An exposed phenylalanine sat in the middle of the binding site, where side chains from several parts of the starting binder gathered around its ring. It belonged to a DUF4209 domain-containing protein from Bacilli, the target of this helical 80-residue minibinder. Every structure and binding outcome described here was predicted by computation, and none was measured.

Target sequence: MEKKIVENTTEEDNKTINFNSYYMNHLNINVELFLKAIFDKLILEFEISTEDFMQKFNRWELLDNKNIPFIEHGISRFLEKDYLSALHILVPQYESTVRRMFSKADYSTTSIRKGNTQQEVTFNEFLLRDDVKSAFGNDVHKLIQIVMVEQSGLNLRNEIAHGLIEFSKINYTKCILIVYLFLVLTRYNIEKND

Starting binder: SFDKMVTKVLLAIFNDDYDEYKDDFEDDGENMYDLFDDDQKKRYKKYYEDYFGDDYDDDDLKDAKKKSKFLGLFFPALLL

Here is the predicted structure of the unmutated complex.
Amino acid sequence: MEKKIVENTTEEDNKTINFNSYYMNHLNINVELFLKAIFDKLILEFEISTEDFMQKFNRWELLDNKNIPFIEHGISRFLEKDYLSALHILVPQYESTVRRMFSKADYSTTSIRKGNTQQEVTFNEFLLRDDVKSAFGNDVHKLIQIVMVEQSGLNLRNEIAHGLIEFSKINYTKCILIVYLFLVLTRYNIEKND
Amino acid sequence: SFDKMVTKVLLAIFNDDYDEYKDDFEDDGENMYDLFDDDQKKRYKKYYEDYFGDDYDDDDLKDAKKKSKFLGLFFPALLL
């Protein structure tokens, strides 16, 4: 079925579009004022290196070793201001890291089921699982959706996977948002996650 | 000050000292706006006018900040 641009969508579709537009405005403001201040201070005053980032990430029990070399390279490119490379490495690695953290957190019983379908679902479908939403909580879960898979948001996962992201939109701001999302993940561990 | 708050966020993140700083981050949203100096408030007002429209006063900006926190977009709070 082909998507059409129409003036009138369903009432539910309009409510979602309006809320996500409202959300995106607040997100943009908070990134420009707070997140940028955090990362500018981290990089310019504290002079945090790739090694410092990787020490922080490596303390996180749920980080899969297979992701580590890719995350390290992505962070290194980010600190070198190569935002094209950083974003194209870190966005797929974020999805991989999230999927693998749920495997380590003893969600394997759902992935062992007949057909092994969890490994084949889209990331949007993965994030729609009630157990995933419960584990992240509403606020973090919404941020992940808006950044990675929501068409009315940044949709970085899908834009990058399909080669649709515009070059002019690849910048420091996108990179600090994905790096921040990695930092947020380090708050989760096996004994504290539901 | 805002700069001190940013420093506390970084220390909480990289030293895993969340419990030591948790109360500093759980204040109401108006404390964050009140930490801005005049230049920061001017930039904050400009961003809201650019994204949402004109005619924001201090009460509108405090309310907008509370709504941002209600949406879960206050980045220091996401770490708690």
């Amino acid at each position: 079925m082909e998507k059409k641009i129409v003036e009138n969508t369903t009432e539910e579709d309009n409510k979602t579009i309006n809320f996500n537009s409202y959300y995106m405005n607040h997100l943009n403001i908070n990134v420009e004022l707070f997140l940028k201040a955090i990362f500018d201070k981290l990089i310019l005053e504290f002079e945090i290196s790739t090694e410092d980032f990787m020490q922080k990430f490596n303390r996180w029990e749920l980080l899969d070793n297979k992701n580590i070399p890719f995350i390290e390279h992505g962070i290194s490119r980010f600190l070198e201001k190569d935002y094209l490379s950083a974003l194209h490495i870190l966005v797929p690695q974020y999805e991989s890291t999230v999927r693998r953290m749920f495997s380590k957190a003893d969600y394997s019983t759902t992935s062992i089921r007949k057909g092994n379908t969890q490994q084949e679902v889209t990331f949007n479908e993965f994030l729609l699982r009630d157990d995933v939403k419960s584990a992240f909580g509403n606020d973090v879960h919404k941020l992940i959706q808006i950044v990675m898979v929501e068409q009315s948001g940044l949709n970085l996962r899908n834009e990058i996977a399909h080669g649709l992201i515009e070059f002019s939109k690849i910048n420091y701001t996108k990179c600090i948002l994905i790096v921040y999302l990695f930092l947020v993940l380090t708050r989760y561990n096996i004994e504290k996650n539901d | 000050s805002f700069d001190k708050m940013v420093t506390k966020v970084l220390l909480a993140i990289f030293n895993d000292d969340y419990d030591e700083y948790k109360d500093d981050f759980e204040d109401d949203g108006e404390n964050m706006y009140d930490l801005f100096d005049d230049d920061q408030k001017k930039r904050y007002k400009k961003y809201y006018e650019d994204y949402f429209g004109d005619d924001y006063d201090d009460d509108d900006l405090k309310d907008a900040k509370k709504k941002s926190k209600f949406l879960g977009l206050f980045f220091p709070a996401l770490l708690l």

That phenylalanine was the target's Phe34, and the site around it was almost entirely helical. Each variant was made from the working design, meaning the best binder up to that point, and compared with it. All mutations were in the binder.

## Variant 1: position 7

Mutating threonine 7 to tyrosine loosened the predicted hold on the target, judged against the starting design. Thr7, in the first helix, had only grazed the target's Lys41 and Phe46. The variant could not be placed reliably on the target, so crowding by the large ring remained only a possible explanation.

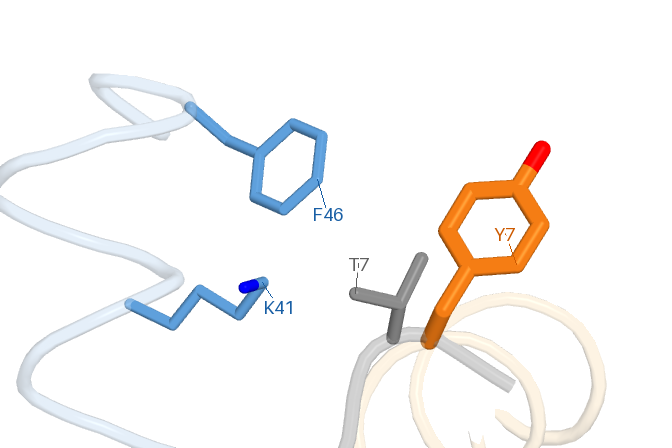
Threonine 7 (gray) to tyrosine (orange), with the target's Lys41 and Phe46 in blue. Each close-up shows one of several predicted models, with close polar atoms joined by dashes; only those that persist from model to model count as bonds in the text.

## Variant 2: position 16

Changing aspartate 16 to glutamate seemed to diminish the computed affinity. From a loop, Asp16 had formed salt bridges with the target's Lys56 and Arg59. Glutamate kept the charge and added a methylene, but no dependable complex emerged to show why so small a change was costly.

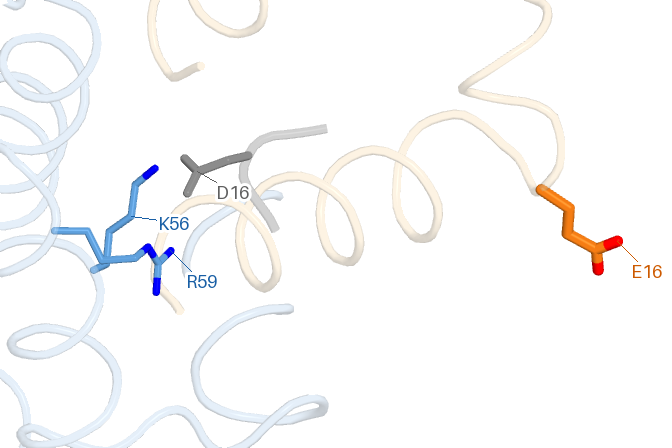
Aspartate 16 to glutamate, laid onto the earlier pose beside the target's Lys56 and Arg59.

## Variant 3: position 75

The phenylalanine 75 to valine variant was expected to bind more weakly than the working design. Phe75, in the fifth helix, had nestled among the target's Leu27, Asn30, Val31, Leu35, Leu177 and Tyr180, with a backbone hydrogen bond to Tyr180. The variant's placement was uncertain, but valine was probably too short to fill this largely hydrophobic pocket.

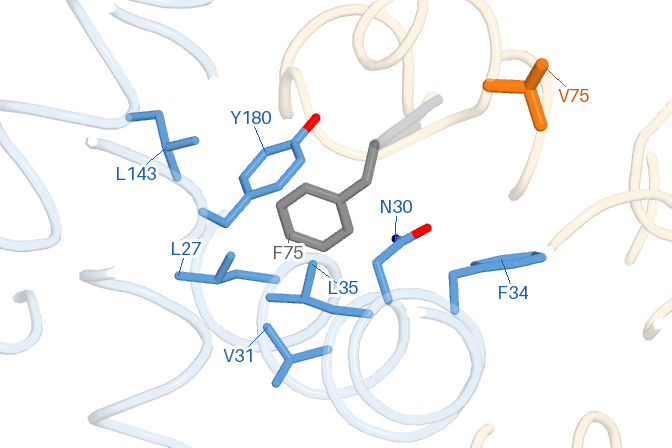
Phenylalanine 75 to valine, laid onto the earlier pose among target residues including Leu27, Val31, Leu35 and Tyr180.

## Variant 4: position 52

The phenylalanine 52 to arginine mutation seemed to hurt predicted binding. Phe52, in the third helix, had rested against the target's Tyr22, Asn25, His26 and Ile29. No convincing binding mode was found with arginine, whose flexible, charged side chain was presumably a poor substitute for a flat nonpolar ring.

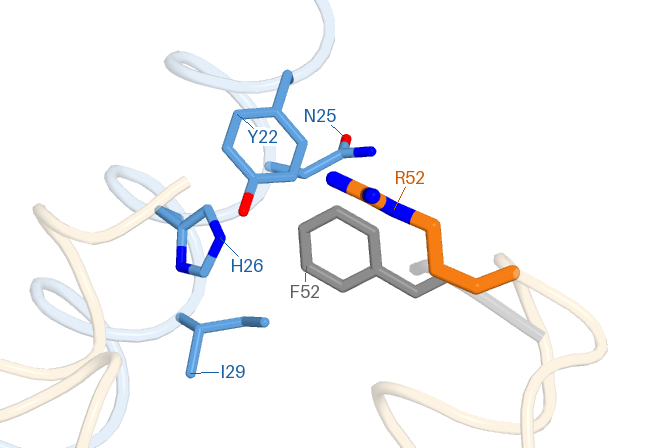
Phenylalanine 52 to arginine, superimposed on the earlier pose with the target's Tyr22, Asn25, His26 and Ile29.

## Variant 5: position 14

With phenylalanine 14 changed to aspartate, the modelled binder engaged the target less well than the working design. Phe14, in the first helix, had lain against the target's Leu42, Phe53 and Lys56 and made a backbone hydrogen bond to Arg59. The variant had no trustworthy fit, suggesting that nearby positive charges could not compensate for losing the ring's packing.

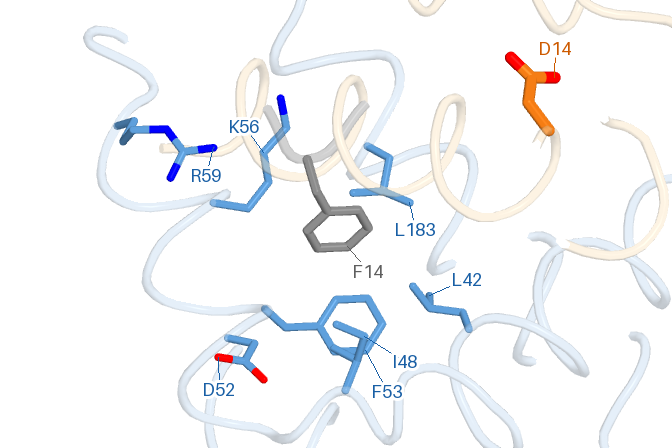
Phenylalanine 14 to aspartate, laid onto the earlier pose near target residues including Leu42, Phe53, Lys56 and Arg59.

## Variant 6: position 10

The binder with leucine 10 changed to isoleucine was predicted to bind far more avidly, and it became the working design. Both side chains reached from the first helix to the target's Ile38, Lys41, Leu42 and Phe46.

Elsewhere, the binder's Leu11 and Ile13 gained packing against the target's Phe46 and Lys56, respectively. The binder's Tyr33 replaced Lys65 in hydrogen bonding to the target's Asn30, while the binder's Tyr48 let go of the target's His26. Branching nearer the backbone may have seated the helix better, although the contacts did not explain the size of the gain.

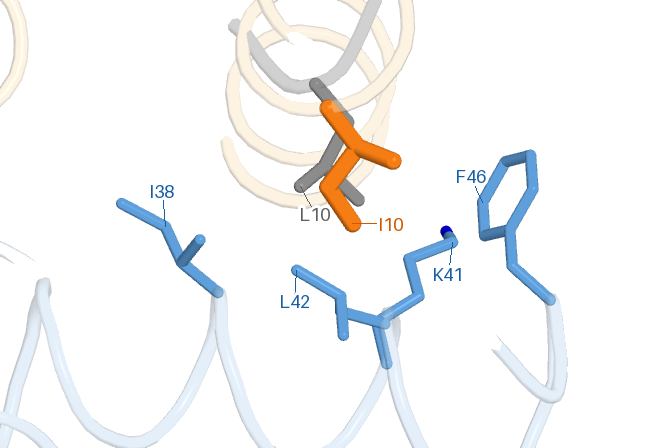
Leucine 10 to isoleucine, with the target's Ile38, Lys41, Leu42 and Phe46.

## Variant 7: position 72

Mutating glycine 72 to lysine gave a looser predicted hold than the working design's. Both loop residues merely brushed the target's Asp139, so the new charge earned no salt bridge, and the binder's Tyr33 lost its hydrogen bond to the target's Asn30. The loop may have needed glycine's backbone freedom.

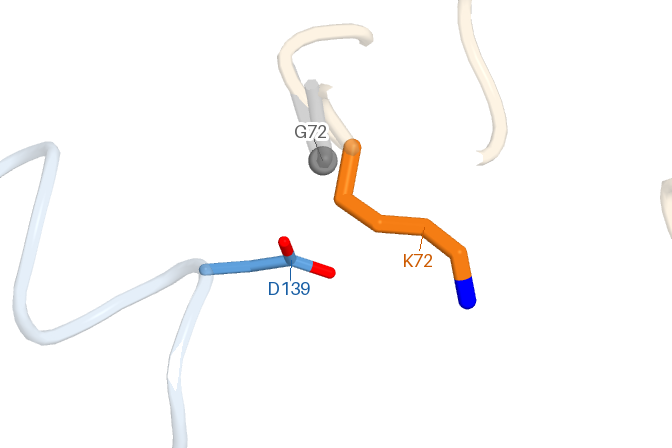
Glycine 72 to lysine, beside the target's Asp139.

## Variant 8: position 71

Changing leucine 71 to lysine appeared to lower the modelled affinity. Leu71, in the fourth helix, had sat in an aromatic cluster of the target's Phe19, Tyr22, Tyr23 and His26. Lysine left it and only skimmed the target's Asp139, probably because burying a charge there was unfavorable. New contacts from the binder's Tyr48 and Phe70 to that cluster did not make up the loss.

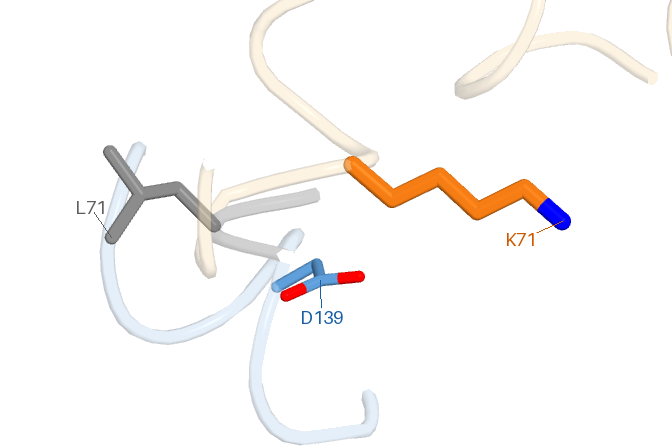
Leucine 71 to lysine near the target's Asp139, with the old binder laid onto the new pose.

## Variant 9: position 70

The phenylalanine 70 to glutamate variant was expected to bind more tightly, and the mutation was carried forward. Neither residue kept a consistent contact with the target from this fourth-helix position, so the interface offered no direct explanation. Glutamate may simply have suited the binder's own surface better than a hydrophobic ring.

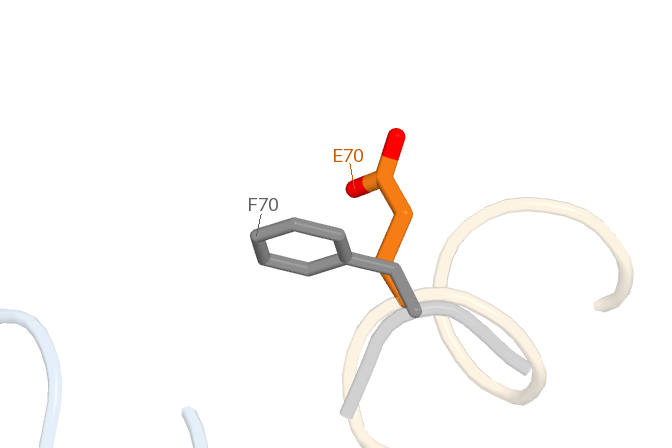
Phenylalanine 70 to glutamate, with no target residue near enough to draw.

## Variant 10: position 18

The tyrosine 18 to glutamine mutation seemed to harm computed binding. Tyr18, in the second helix, had hydrogen bonded to the target's Lys56 while leaning on its Arg187. Glutamine kept the packing and added a hydrogen bond to Arg187, but lost Lys56, and several contacts shifted elsewhere. Tyrosine's ability to span both target residues probably mattered.

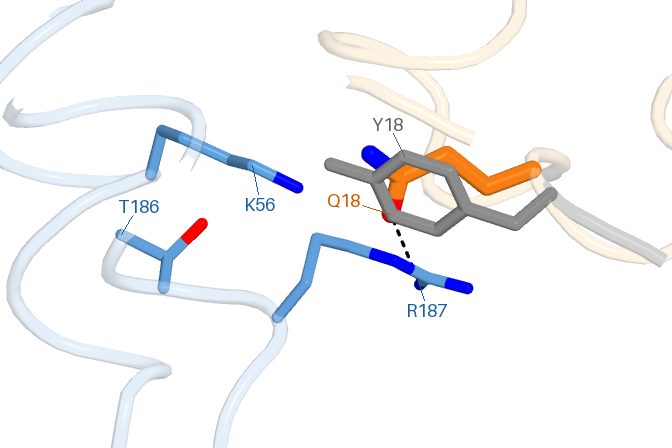
Tyrosine 18 to glutamine, with the target's Lys56, Thr186 and Arg187.

## Variant 11: position 78

With leucine 78 changed to methionine, the binder was predicted to engage the target about as well as the working design. Leu78, in the fifth helix, had touched the target's Asp139 and Val140, whereas methionine touched its Val140 and Leu143. One nonpolar chain apparently stood in for another, and leucine was retained.

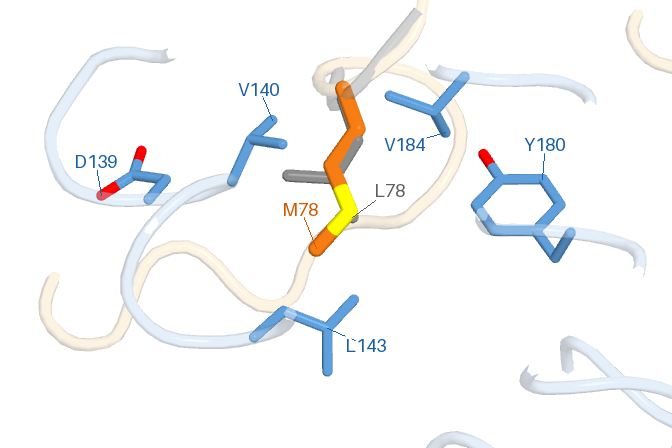
Leucine 78 to methionine, with the target's Asp139, Val140, Leu143, Tyr180 and Val184.

## Variant 12: position 75

The binder with phenylalanine 75 changed to glutamine was expected to bind less avidly than the working design. The backbone hydrogen bond to the target's Tyr180 survived, but the ring's packing against the target's Leu27, Asn30, Val31, Phe34, Leu35, Leu177 and Tyr180 vanished. Together with the valine result, this suggested that the pocket needed both bulk and hydrophobicity.

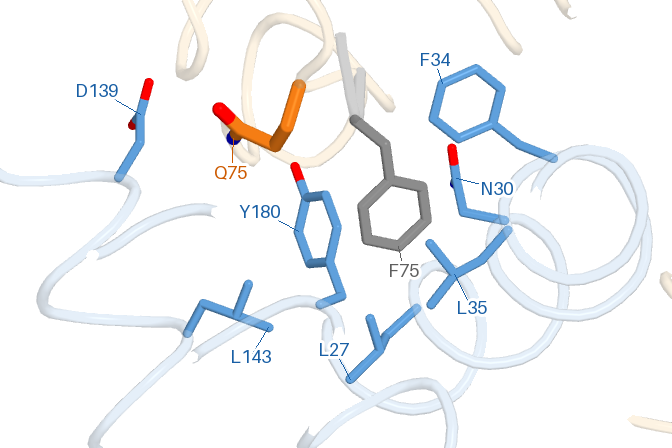
Phenylalanine 75 to glutamine, among target residues including Leu27, Phe34, Leu35 and Tyr180.

## Variant 13: position 79

Mutating leucine 79 to isoleucine loosened the modelled hold on the target. In the fifth helix, isoleucine preserved leucine's packing with the target's Tyr180 and Val184 and the backbone hydrogen bond to its Arg187, and even added packing against Leu183 and Arg187. The binder's Ile13 stopped packing against the target's Lys56, but the contacts did not clearly account for the decline.

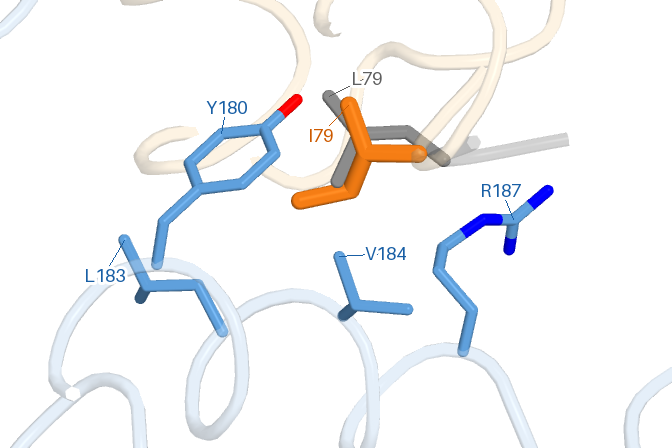
Leucine 79 to isoleucine, with the target's Tyr180, Leu183, Val184 and Arg187.

## Variant 14: positions 28 and 65

Changing aspartate 28 to phenylalanine and lysine 65 to leucine seemed to enhance predicted affinity greatly, and both entered the working design. Position 28, in the second helix, had no lasting target contact before or after. In the fourth helix, Lys65 had by now none either, and Leu65 only grazed the target's Leu33.

Nearby, the binder's Ser68 gained hydrogen bonds to the target's His26 and Asn30, while the binder's Phe36 and Tyr44 each lost some packing. Replacing charges with hydrophobic groups may have steadied the binder's fold, but neither mutation was tested alone, so neither could be given the credit.

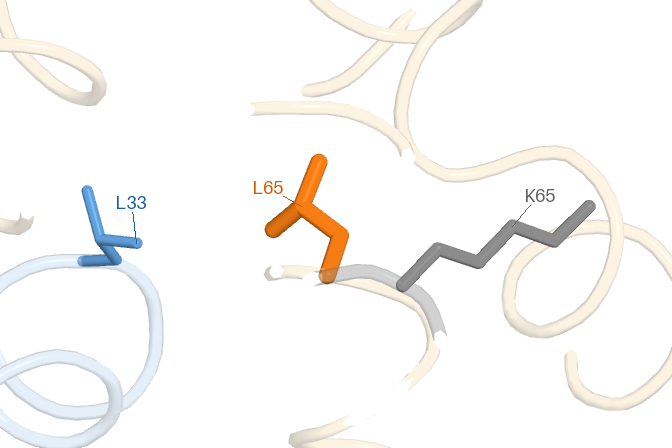
Lysine 65 to leucine, beside the target's Leu33.

## Variant 15: position 16

The aspartate 16 to glutamate variant, remade from the current working design, was expected to bind about as tightly as that design. Glutamate preserved the salt bridges to the target's Lys56 and Arg59, though it was not adopted. Since the same mutation had been harmful in the starting design, tolerance of the extra length apparently depended on the rest of the binder.

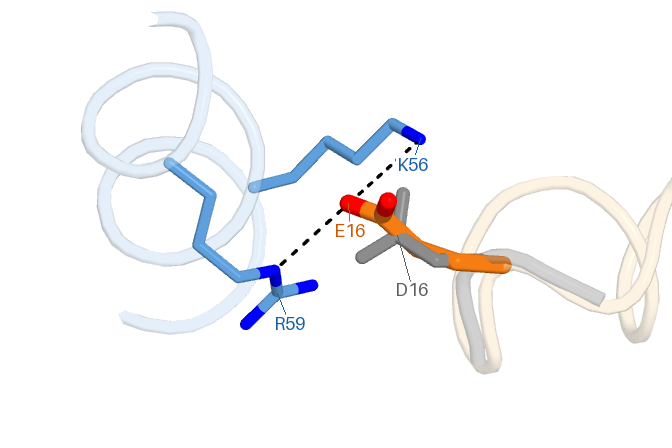
Aspartate 16 to glutamate, with the target's Lys56 and Arg59.

## Variant 16: position 78

The leucine 78 to histidine mutation seemed to hurt modelled binding. Leucine had touched only the target's Val140 in this design, whereas histidine also reached its Leu143, Tyr180 and Val184 and hydrogen bonded to Tyr180. Given that methionine had been tolerated, burying a polar ring perhaps cost more than the added contacts returned.

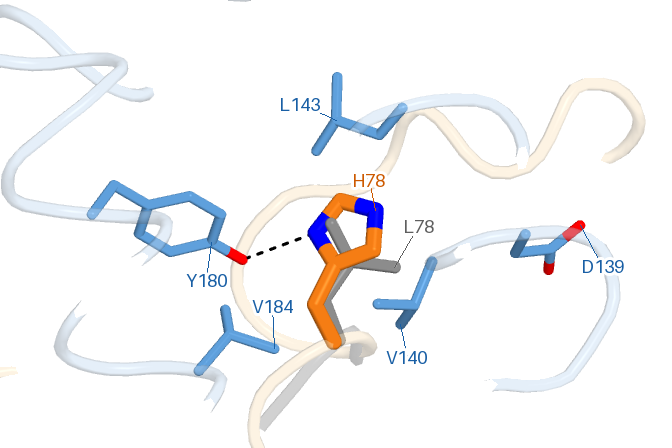
Leucine 78 to histidine, with the target's Asp139, Val140, Leu143, Tyr180 and Val184.

## Variant 17: positions 11 and 14

With leucine 11 changed to valine and phenylalanine 14 to tyrosine, predicted engagement roughly matched the working design's, and neither mutation was kept. Valine, like leucine, touched the target's Phe46. Tyrosine stayed against the target's Ile48 and gained packing and a hydrogen bond with its Asp52, but gave up packing with Leu42, Phe53 and Lys56. The backbone hydrogen bond moved from the target's Arg59 to Lys56. Gains and losses may have cancelled, though the separate effects were unknown.

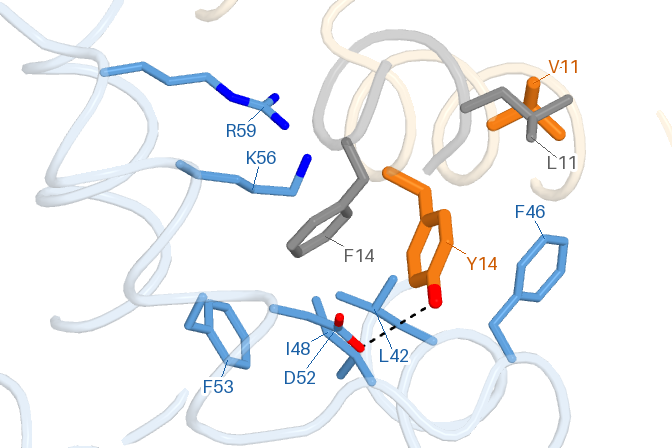
Leucine 11 to valine and phenylalanine 14 to tyrosine, with target residues including Phe46, Ile48, Asp52 and Lys56.

## Variant 18: positions 18 and 73

The binder with tyrosine 18 changed to phenylalanine and leucine 73 to arginine was predicted to bind far less avidly than the working design. Phe18 still leaned on the target's Arg187 but lacked the hydroxyl to bond with its Lys56. In the binder's loop, Leu73 had covered the target's Tyr23, His26 and Leu27, whereas arginine made only a backbone hydrogen bond to the target's Asp139. Either loss, or both, could have caused the large drop.

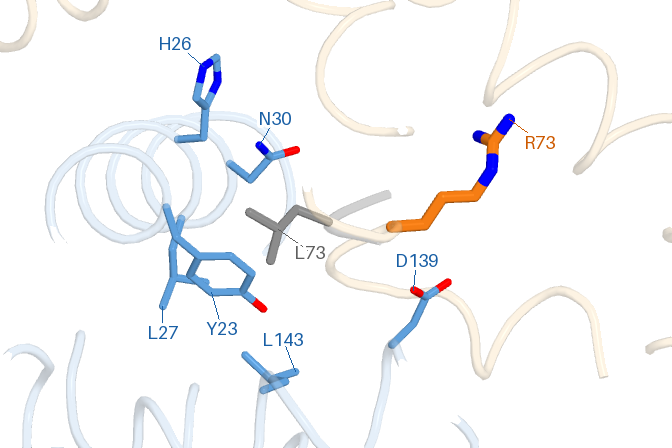
Leucine 73 to arginine, with target residues including Tyr23, His26, Leu27 and Asp139.

## The resulting design

The best design overall was variant 14, predicted to bind far better than the start. It carried leucine 10 to isoleucine, aspartate 28 to phenylalanine, lysine 65 to leucine and phenylalanine 70 to glutamate.

Final binder: SFDKMVTKVILAIFNDDYDEYKDDFEDFGENMYDLFDDDQKKRYKKYYEDYFGDDYDDDDLKDALKKSKELGLFFPALLL

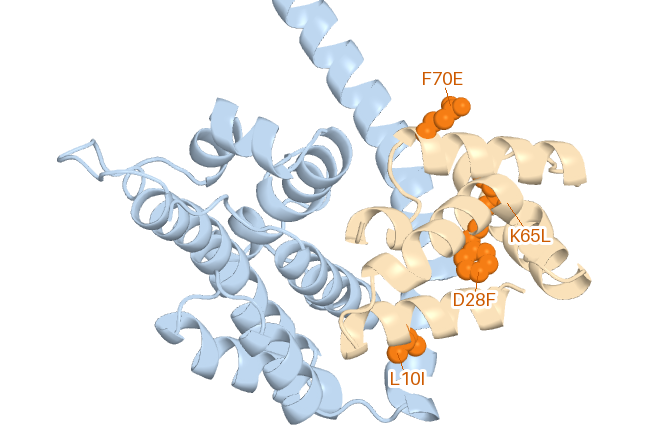
The whole final complex, with the target pale blue, the binder pale orange and the side chains that differ from the start as orange spheres.

## What the target wanted

The predictions favored well-fitted hydrophobic side chains on either side of the target's Phe34. On one side, these were the binder's Phe75 in the pocket by the target's Val31, Leu35 and Tyr180, and the binder's Phe52, Leu71 and probably Leu73 around the target's His26. On the other, they were the binder's Ile10 and an aromatic ring at position 14, over the target's Leu42, Phe46 and Ile48. Shape mattered even between isomers, with isoleucine preferred at binder position 10 and leucine at 79, while 78 accepted leucine or methionine.

The favored polar groups were an acid at binder position 16, facing the target's Lys56 and Arg59, and a tyrosine at 18, linking the target's Lys56 and Arg187. Binder positions with little direct contact counted too, and the predictions preferred Thr7, Glu70, Gly72 and the pairing of Phe28 with Leu65.

They argued against shrinking the binder's Phe75 or making it polar, placing charges at its hydrophobic positions 14, 52 and 71, and putting histidine at 78. Added contacts alone were no assurance of tighter predicted binding.